# Mutating a minibinder against a PadR family regulator

A lone tyrosine sits on a helix in the binding site of this PadR family transcriptional regulator from Thermoleophilia, amid a surface rich in arginine. Every structure and outcome here reflects a computed view of the interface, not a bench measurement.

Target: MSSGELTTLSYVVLALVGRDGAAPHDLVRMTREGQRLYYAGAASKIYEQPKRLERLGYLRSERRPGRTRERSHYTLTRKGLVALRKWLAEPSTFPLIKSEAAARVLASDLATDERVVIESLRALRREIEELSAVIDADEVRAQAIPHRERQLRLVRSLGRRLLQTHLDWIAEVEGELGERHPYDPGG

Starting binder, 94 residues: EFDDNMSPEEFIKYSNKNMPDDFDDFADDIADDFDIDISTLEGEGIAYAIAYLYLSDISIAALVKAMKTFKKYKAGELDDEETLKKFKKIIKDQ

Here is the predicted structure of the unmutated complex.
Amino acid sequence: MSSGELTTLSYVVLALVGRDGAAPHDLVRMTREGQRLYYAGAASKIYEQPKRLERLGYLRSERRPGRTRERSHYTLTRKGLVALRKWLAEPSTFPLIKSEAAARVLASDLATDERVVIESLRALRREIEELSAVIDADEVRAQAIPHRERQLRLVRSLGRRLLQTHLDWIAEVEGELGERHPYDPGG
Amino acid sequence: EFDDNMSPEEFIKYSNKNMPDDFDDFADDIADDFDIDISTLEGEGIAYAIAYLYLSDISIAALVKAMKTFKKYKAGELDDEETLKKFKKIIKDQ
Repeated sequence: MSSGELTTLSYVVLALVGRDGAAPHDLVRMTREGQRLYYAGAASKIYEQPKRLERLGYLRSERRPGRTRERSHYTLTRKGLVALRKWLAEPSTFPLIKSEAAARVLASDLATDERVVIESLRALRREIEELSAVIDADEVRAQAIPHRERQLRLVRSLGRRLLQTHLDWIAEVEGELGERHPYDPGG
Repeated sequence: EFDDNMSPEEFIKYSNKNMPDDFDDFADDIADDFDIDISTLEGEGIAYAIAYLYLSDISIAALVKAMKTFKKYKAGELDDEETLKKFKKIIKDQ
């Protein structure tokens, strides 16, 4: 347990709070919509971060008018900004990738019929198309934050490249596993 | 376990019981941000359903269905009852 220590999720929340601040529901929406590819975490853990970070002195809150109700709004403290800036200077690392699809392809030599893996990958292709639509829809929201537009565009570009790489890979696998070997009539 | 035939009142009560203590505040924030008329129980139910989906670890397919449903609702293609029914079904199919 990293009591008193900030986790990666803590820094992500500080980053999302940003210059303008955020309500807890905004943070959940950001991580479940346009930022979904990059910030894997249970919604409940994201939702609880602002209160925790406030207790530790990295955020402060105030009540602000909503359209119908007052809502909590969190902003960075000086301590929070200093911590975030220190974290920004740290070297980045390559994230661990947990891919069921890669594991299925690896194990396809054990399948009764390798074509079952092709069908599994068609489902992944459909999911990627749906994710692309989510990313496209998020582009409009990013335009409403002009001081951060460039940063959001650059992160979105990474997501699009990741999705395209998977589409290219799926096509390669489909070509390879779709062929029958002369001495393996399949089933 | 989840009953998508719950009335709007039953769904709201179920949601408040099964979600974090300040879920009603979250749902009200959703209603405000999404410009949802909560003067009816069906409208309030819609706000609660969207909030429920945000705090659930739903599939990408479910997220896309929810986004499409909301788009139709805002375009006037679905009334409040139809919209709430569709959101509850998305929740159930998880």

Each mutant is compared with the parent sequence, the best design up to that point. All mutations are in the binder.

## 1. L55Y and I60R

L55Y with I60R is worth a look, because it is predicted to impair binding. In the parent, L55 in helix 3 rests against target V28 and Y47, and I60 in helix 4 against target R36, E127, E130 and L131. The mutant cannot be placed reliably, so its contacts offer no explanation.

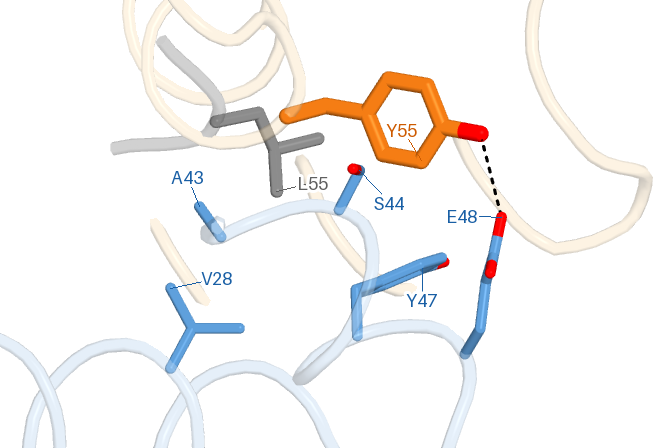
L55Y near target V28, A43 and Y47, with the old side chain gray, the new one orange and target residues blue. Each close-up shows one of several predicted models, with close polar atoms joined by dashes; the description keeps to bonds found in a majority of the models.

## 2. M67R

Here's the takeaway for M67R: predicted binding holds steady. Both side chains lie against target V134 from helix 4, and the new charge finds no salt bridge. The parent keeps M67.

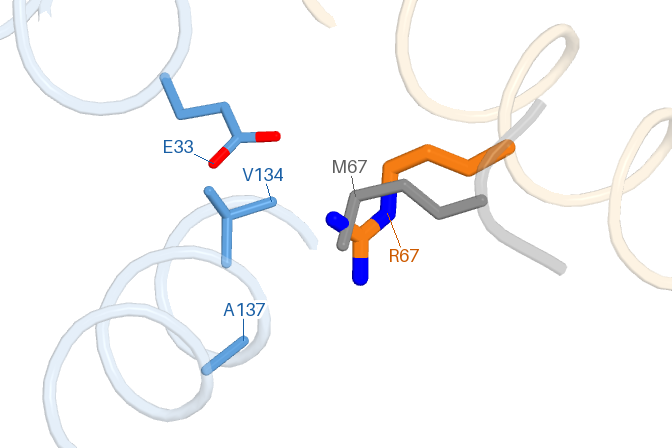
M67R with target E33, V134 and A137.

## 3. D29G and A61S

With D29G and A61S, the binder is expected to bind more readily. In helix 2, D29 hydrogen-bonds to target H25 and pairs with target R71; glycine keeps only a backbone hydrogen bond to H25. Position 61 grazes target E130 either way. Binder D21 and D22 gain backbone hydrogen bonds to target Y47, and binder D25 pairs with target R63. Removing a side chain may let helix 2 settle, though neither mutation is tested alone. Both join the parent.

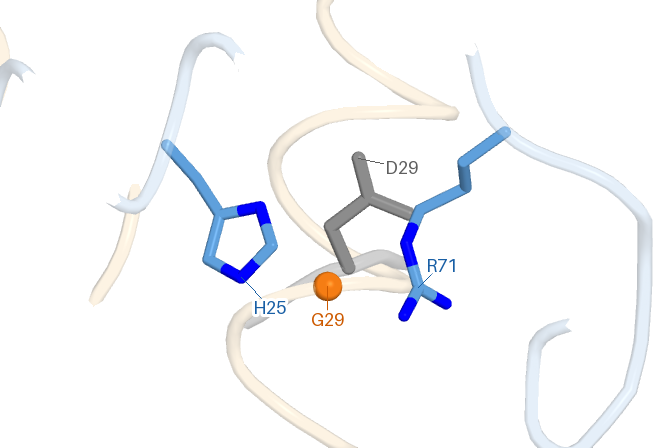
D29G with target H25 and R71.

## 4. F23W

When F23W is introduced, the modelled complex is about as tight as before. Either ring, in helix 2, only brushes target Y47, so the extra bulk seems to add little. F23 stays.

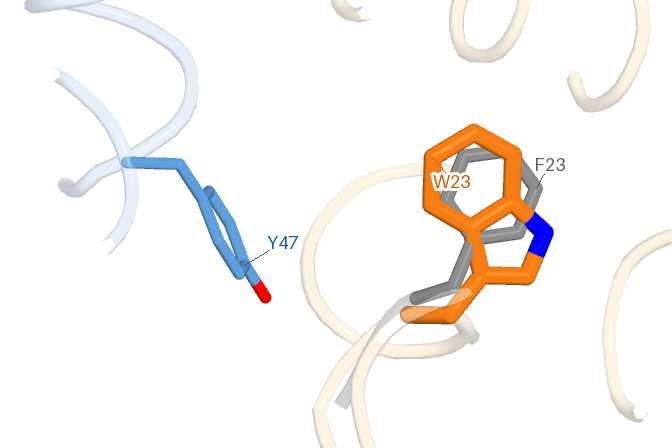
F23W with target Y47.

## 5. D25E

D25E deserves attention, because it greatly improves predicted binding. This helix 2 position keeps its salt bridge to target R63 and now also lies against target R69 and R71. An extra methylene probably lets the acid reach along these arginines while holding its charge partner. E25 is carried forward.

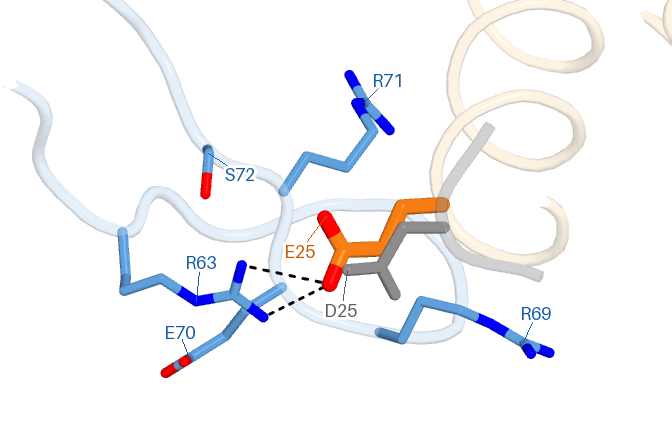
D25E with target R63, R69 and R71.

## 6. D37S and S61R

The takeaway for D37S with S61R: predicted binding deteriorates. Loop position 37 skims target R67 before and after, while position 61 loses its faint contact with target E130. Making the binder more positive may suit this basic surface poorly, but the direct contacts explain little. The parent is unchanged.

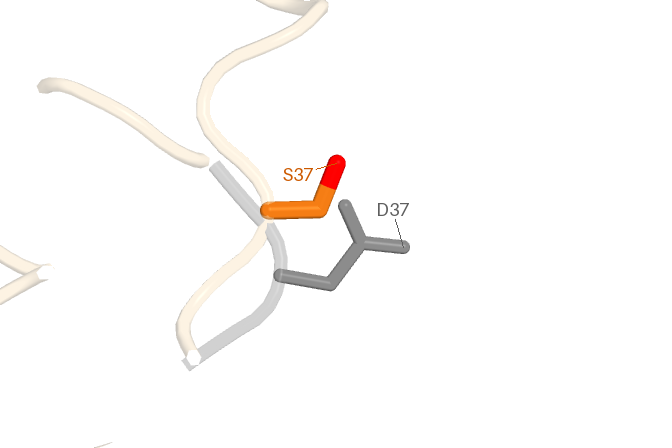
D37S, with no target residue close enough to draw.

## 7. D33Y and L55I

Carrying D33Y and L55I, the binder is predicted to bind less readily. D33 in helix 2 hydrogen-bonds to target H25 and pairs with target R29; tyrosine touches and hydrogen-bonds to R29 but lacks the charge. Branched I55 keeps target Y47 yet loses leucine's contacts with target V28 and A43. Either loss could matter, and both mutations are dropped.

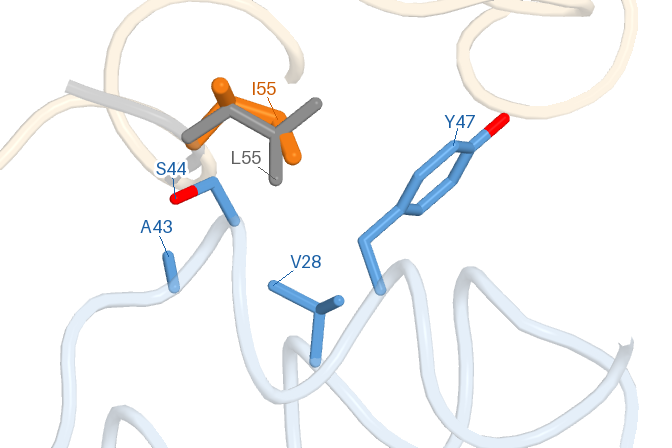
L55I with target V28, A43 and Y47.

## 8. F34Y

When F34Y is introduced, the computed complex is weaker. The helix 2 ring still leans on target R29 and adds a hydrogen bond to target E33, but binder I30 loses touch with R29. The hydroxyl may not repay the cost of shedding water or shifting its neighbours. F34 stays.

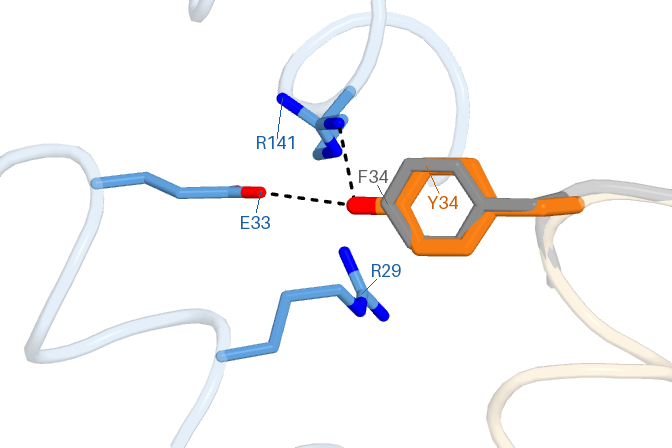
F34Y with target R29, E33 and R141.

## 9. I30L and D57T

I30L with D57T merits a look, because it severely impairs predicted binding. In helix 2, L30 adds target H25 to isoleucine's contact with target R29. Loop position 57 has no lasting partner in either form, and binder Y54 loses its hydrogen bond to target E33. The local contacts do not account for so large a drop. Neither mutation is kept.

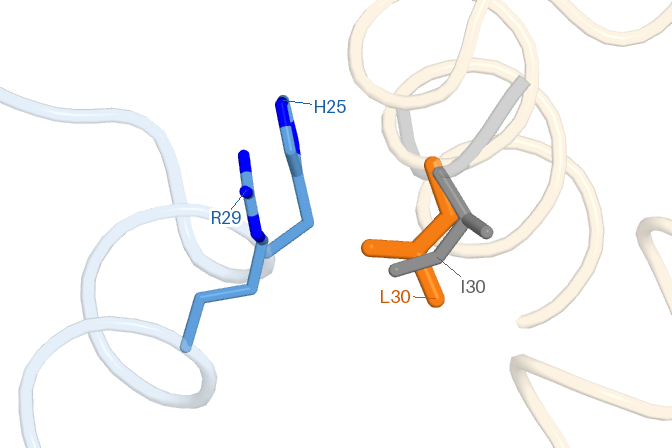
I30L with target H25 and R29.

## 10. L63E

The takeaway for L63E: modelled binding is essentially unchanged. From helix 4, glutamate retains leucine's contact with target V134 and adds salt bridges to target R32 and R36. Binder I30 and F34 both lose target R29, however, which may offset the gain. The parent keeps L63.

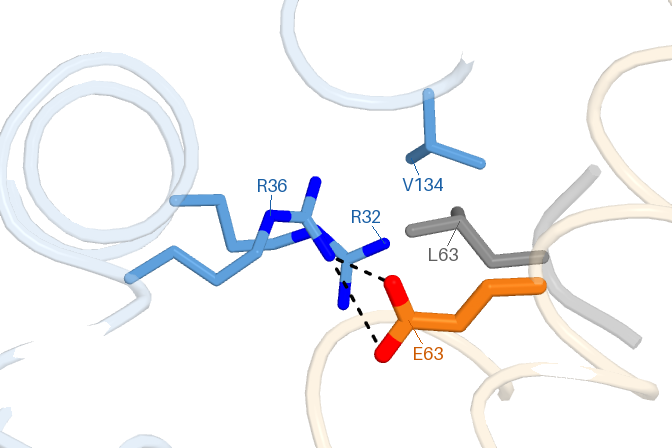
L63E with target R32, R36 and V134.

## 11. I30F and L63E

With I30F and L63E, the binder is expected to bind more readily. E63 again bridges to target R32 and R36. F30 covers target H25 as well as R29, offering a flat face suited to histidine and arginine, and binder F34 reaches target R141. Since L63E alone makes little difference, the gain probably comes from F30 or from the pairing. Both enter the parent.

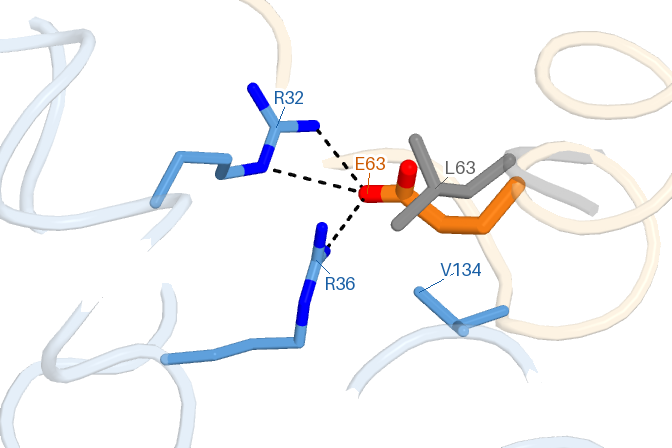
L63E with target R32, R36 and V134.

## 12. E63K and F70V

When E63K and F70V are introduced, the predicted complex is far weaker. K63 gives up the salt bridges to target R32 and R36 and the contact with V134, making only a hydrogen bond to the R32 backbone. In helix 4, V70 loses phenylalanine's light touch on target R141. Repulsion between lysine and the arginines is plausible, though F70V may contribute. Both are discarded.

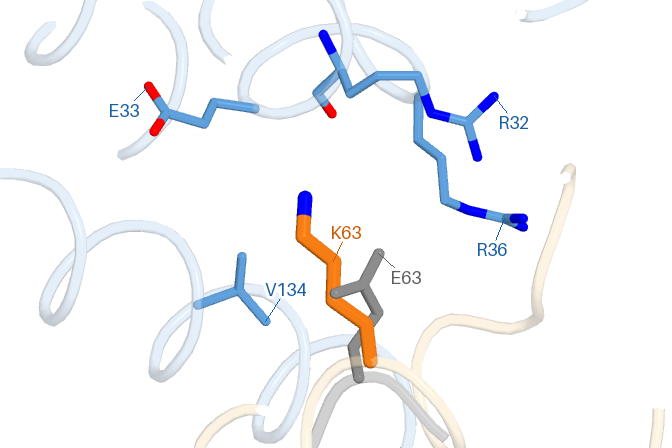
E63K with target R32, R36 and V134.

## 13. E25D and I38T

E25D with I38T is worth noting, because it impairs modelled binding. D25 pairs with target R63 and R69 and touches R71, but no longer lies along R69. In the loop, the smaller T38 scarcely reaches target R67 and T68, where isoleucine sits snugly. The result fits the earlier preference for glutamate, although lost loop packing could also count. The parent stands.

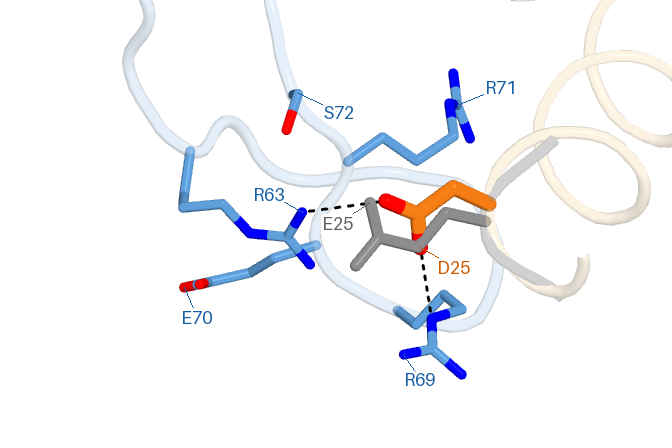
E25D with target R63, R69 and R71.

## 14. D22Y and G29E

The takeaway for D22Y with G29E: predicted binding deteriorates sharply. Loop residue Y22 meets target Y47 and E48 but forfeits the salt bridge to target K51 and the backbone hydrogen bond to Y47. E29 trades glycine's backbone bond to target H25 for side-chain contact and a hydrogen bond to Y47. Binder P20 and D21 also lose Y47, suggesting that added bulk displaces the loop. Neither mutation is retained.

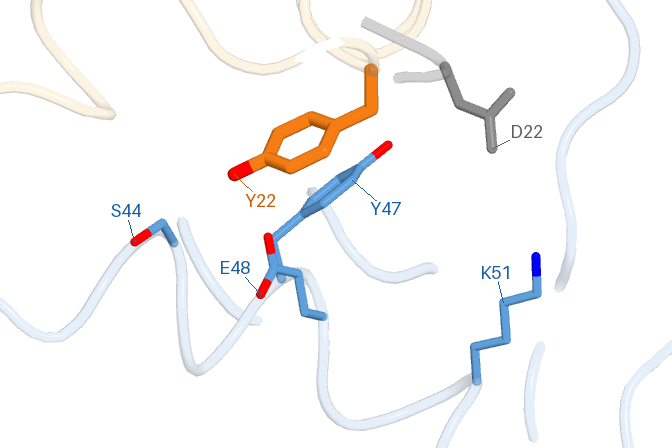
D22Y with target Y47, E48 and K51.

## 15. F26M and D33S

Carrying F26M and D33S, the binder is predicted to bind less readily. In helix 2, M26 keeps target H25, V28 and Y47 but loses the ring's contact with target P24. S33 still hydrogen-bonds to H25 but lets go of target R29. Losing that salt bridge may outweigh any relief from repulsion by target D26, though the two mutations cannot be separated. Both are dropped.

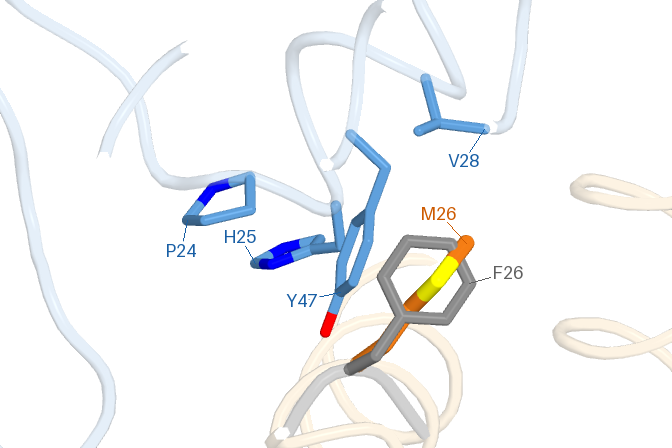
F26M with target P24, H25, V28 and Y47.

## 16. D57T

When D57T is introduced alone, the computed complex is weaker. In this parent D57 rests against target G41, whereas threonine has no stable partner. Binder Y54 again loses its hydrogen bond to target E33. The aspartate may help through charge or loop shape, and its removal could explain part of the drop in mutant 9. D57 stays.

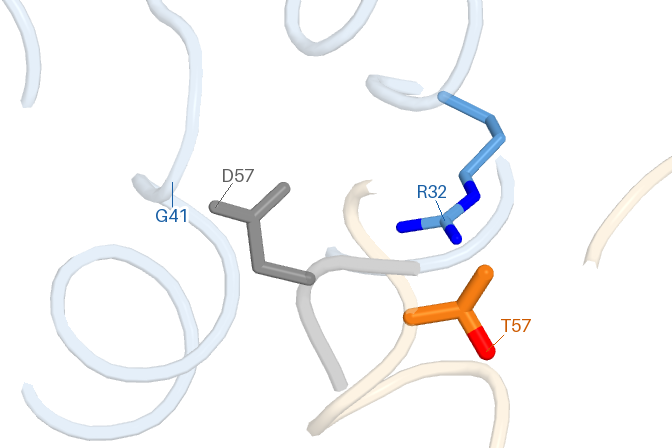
D57T with target R32 and G41.

## What this target wants from a binder

The best design is mutant 11, carrying D25E, D29G, I30F, A61S and L63E. Its interface is modelled confidently, and it is predicted to bind far better than the starting binder.

Final binder: EFDDNMSPEEFIKYSNKNMPDDFDEFADGFADDFDIDISTLEGEGIAYAIAYLYLSDISISAEVKAMKTFKKYKAGELDDEETLKKFKKIIKDQ

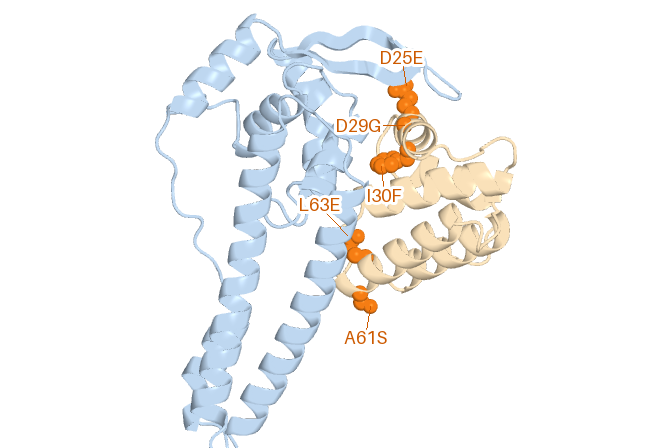
The final complex, target pale blue and binder pale orange, with side chains that differ from the start as orange spheres.

The predictions favor acids facing the target's basic residues. The clearest case is binder E25, whose length lets it meet target R63, R69 and R71. Binder D22 pairs with target K51, D33 with R29, and E63 with R32 and R36, although E63 brings no gain alone. Binder D24, D28, D32 and D35, never mutated, engage the target's R67 to R71 stretch.

Between the charges, the models favor nonpolar packing: phenylalanines at binder 26, 30 and 34 over target H25, V28 and R29, leucine at 55 against target A43 and Y47, and isoleucines at 38 and 60. Binder Y54 lies across target R29 and R32, and glycine suits binder 29, close to target H25.

The predictions disfavor a hydroxyl on binder F34 and threonine in place of D57. Paired mutations also caution against a positive charge at binder 63, removing the acid at 22 or 33, adding bulk at 29 and reshaping L55. An extra hydrogen bond or salt bridge does not guarantee better predicted binding, especially when nearby packing is lost.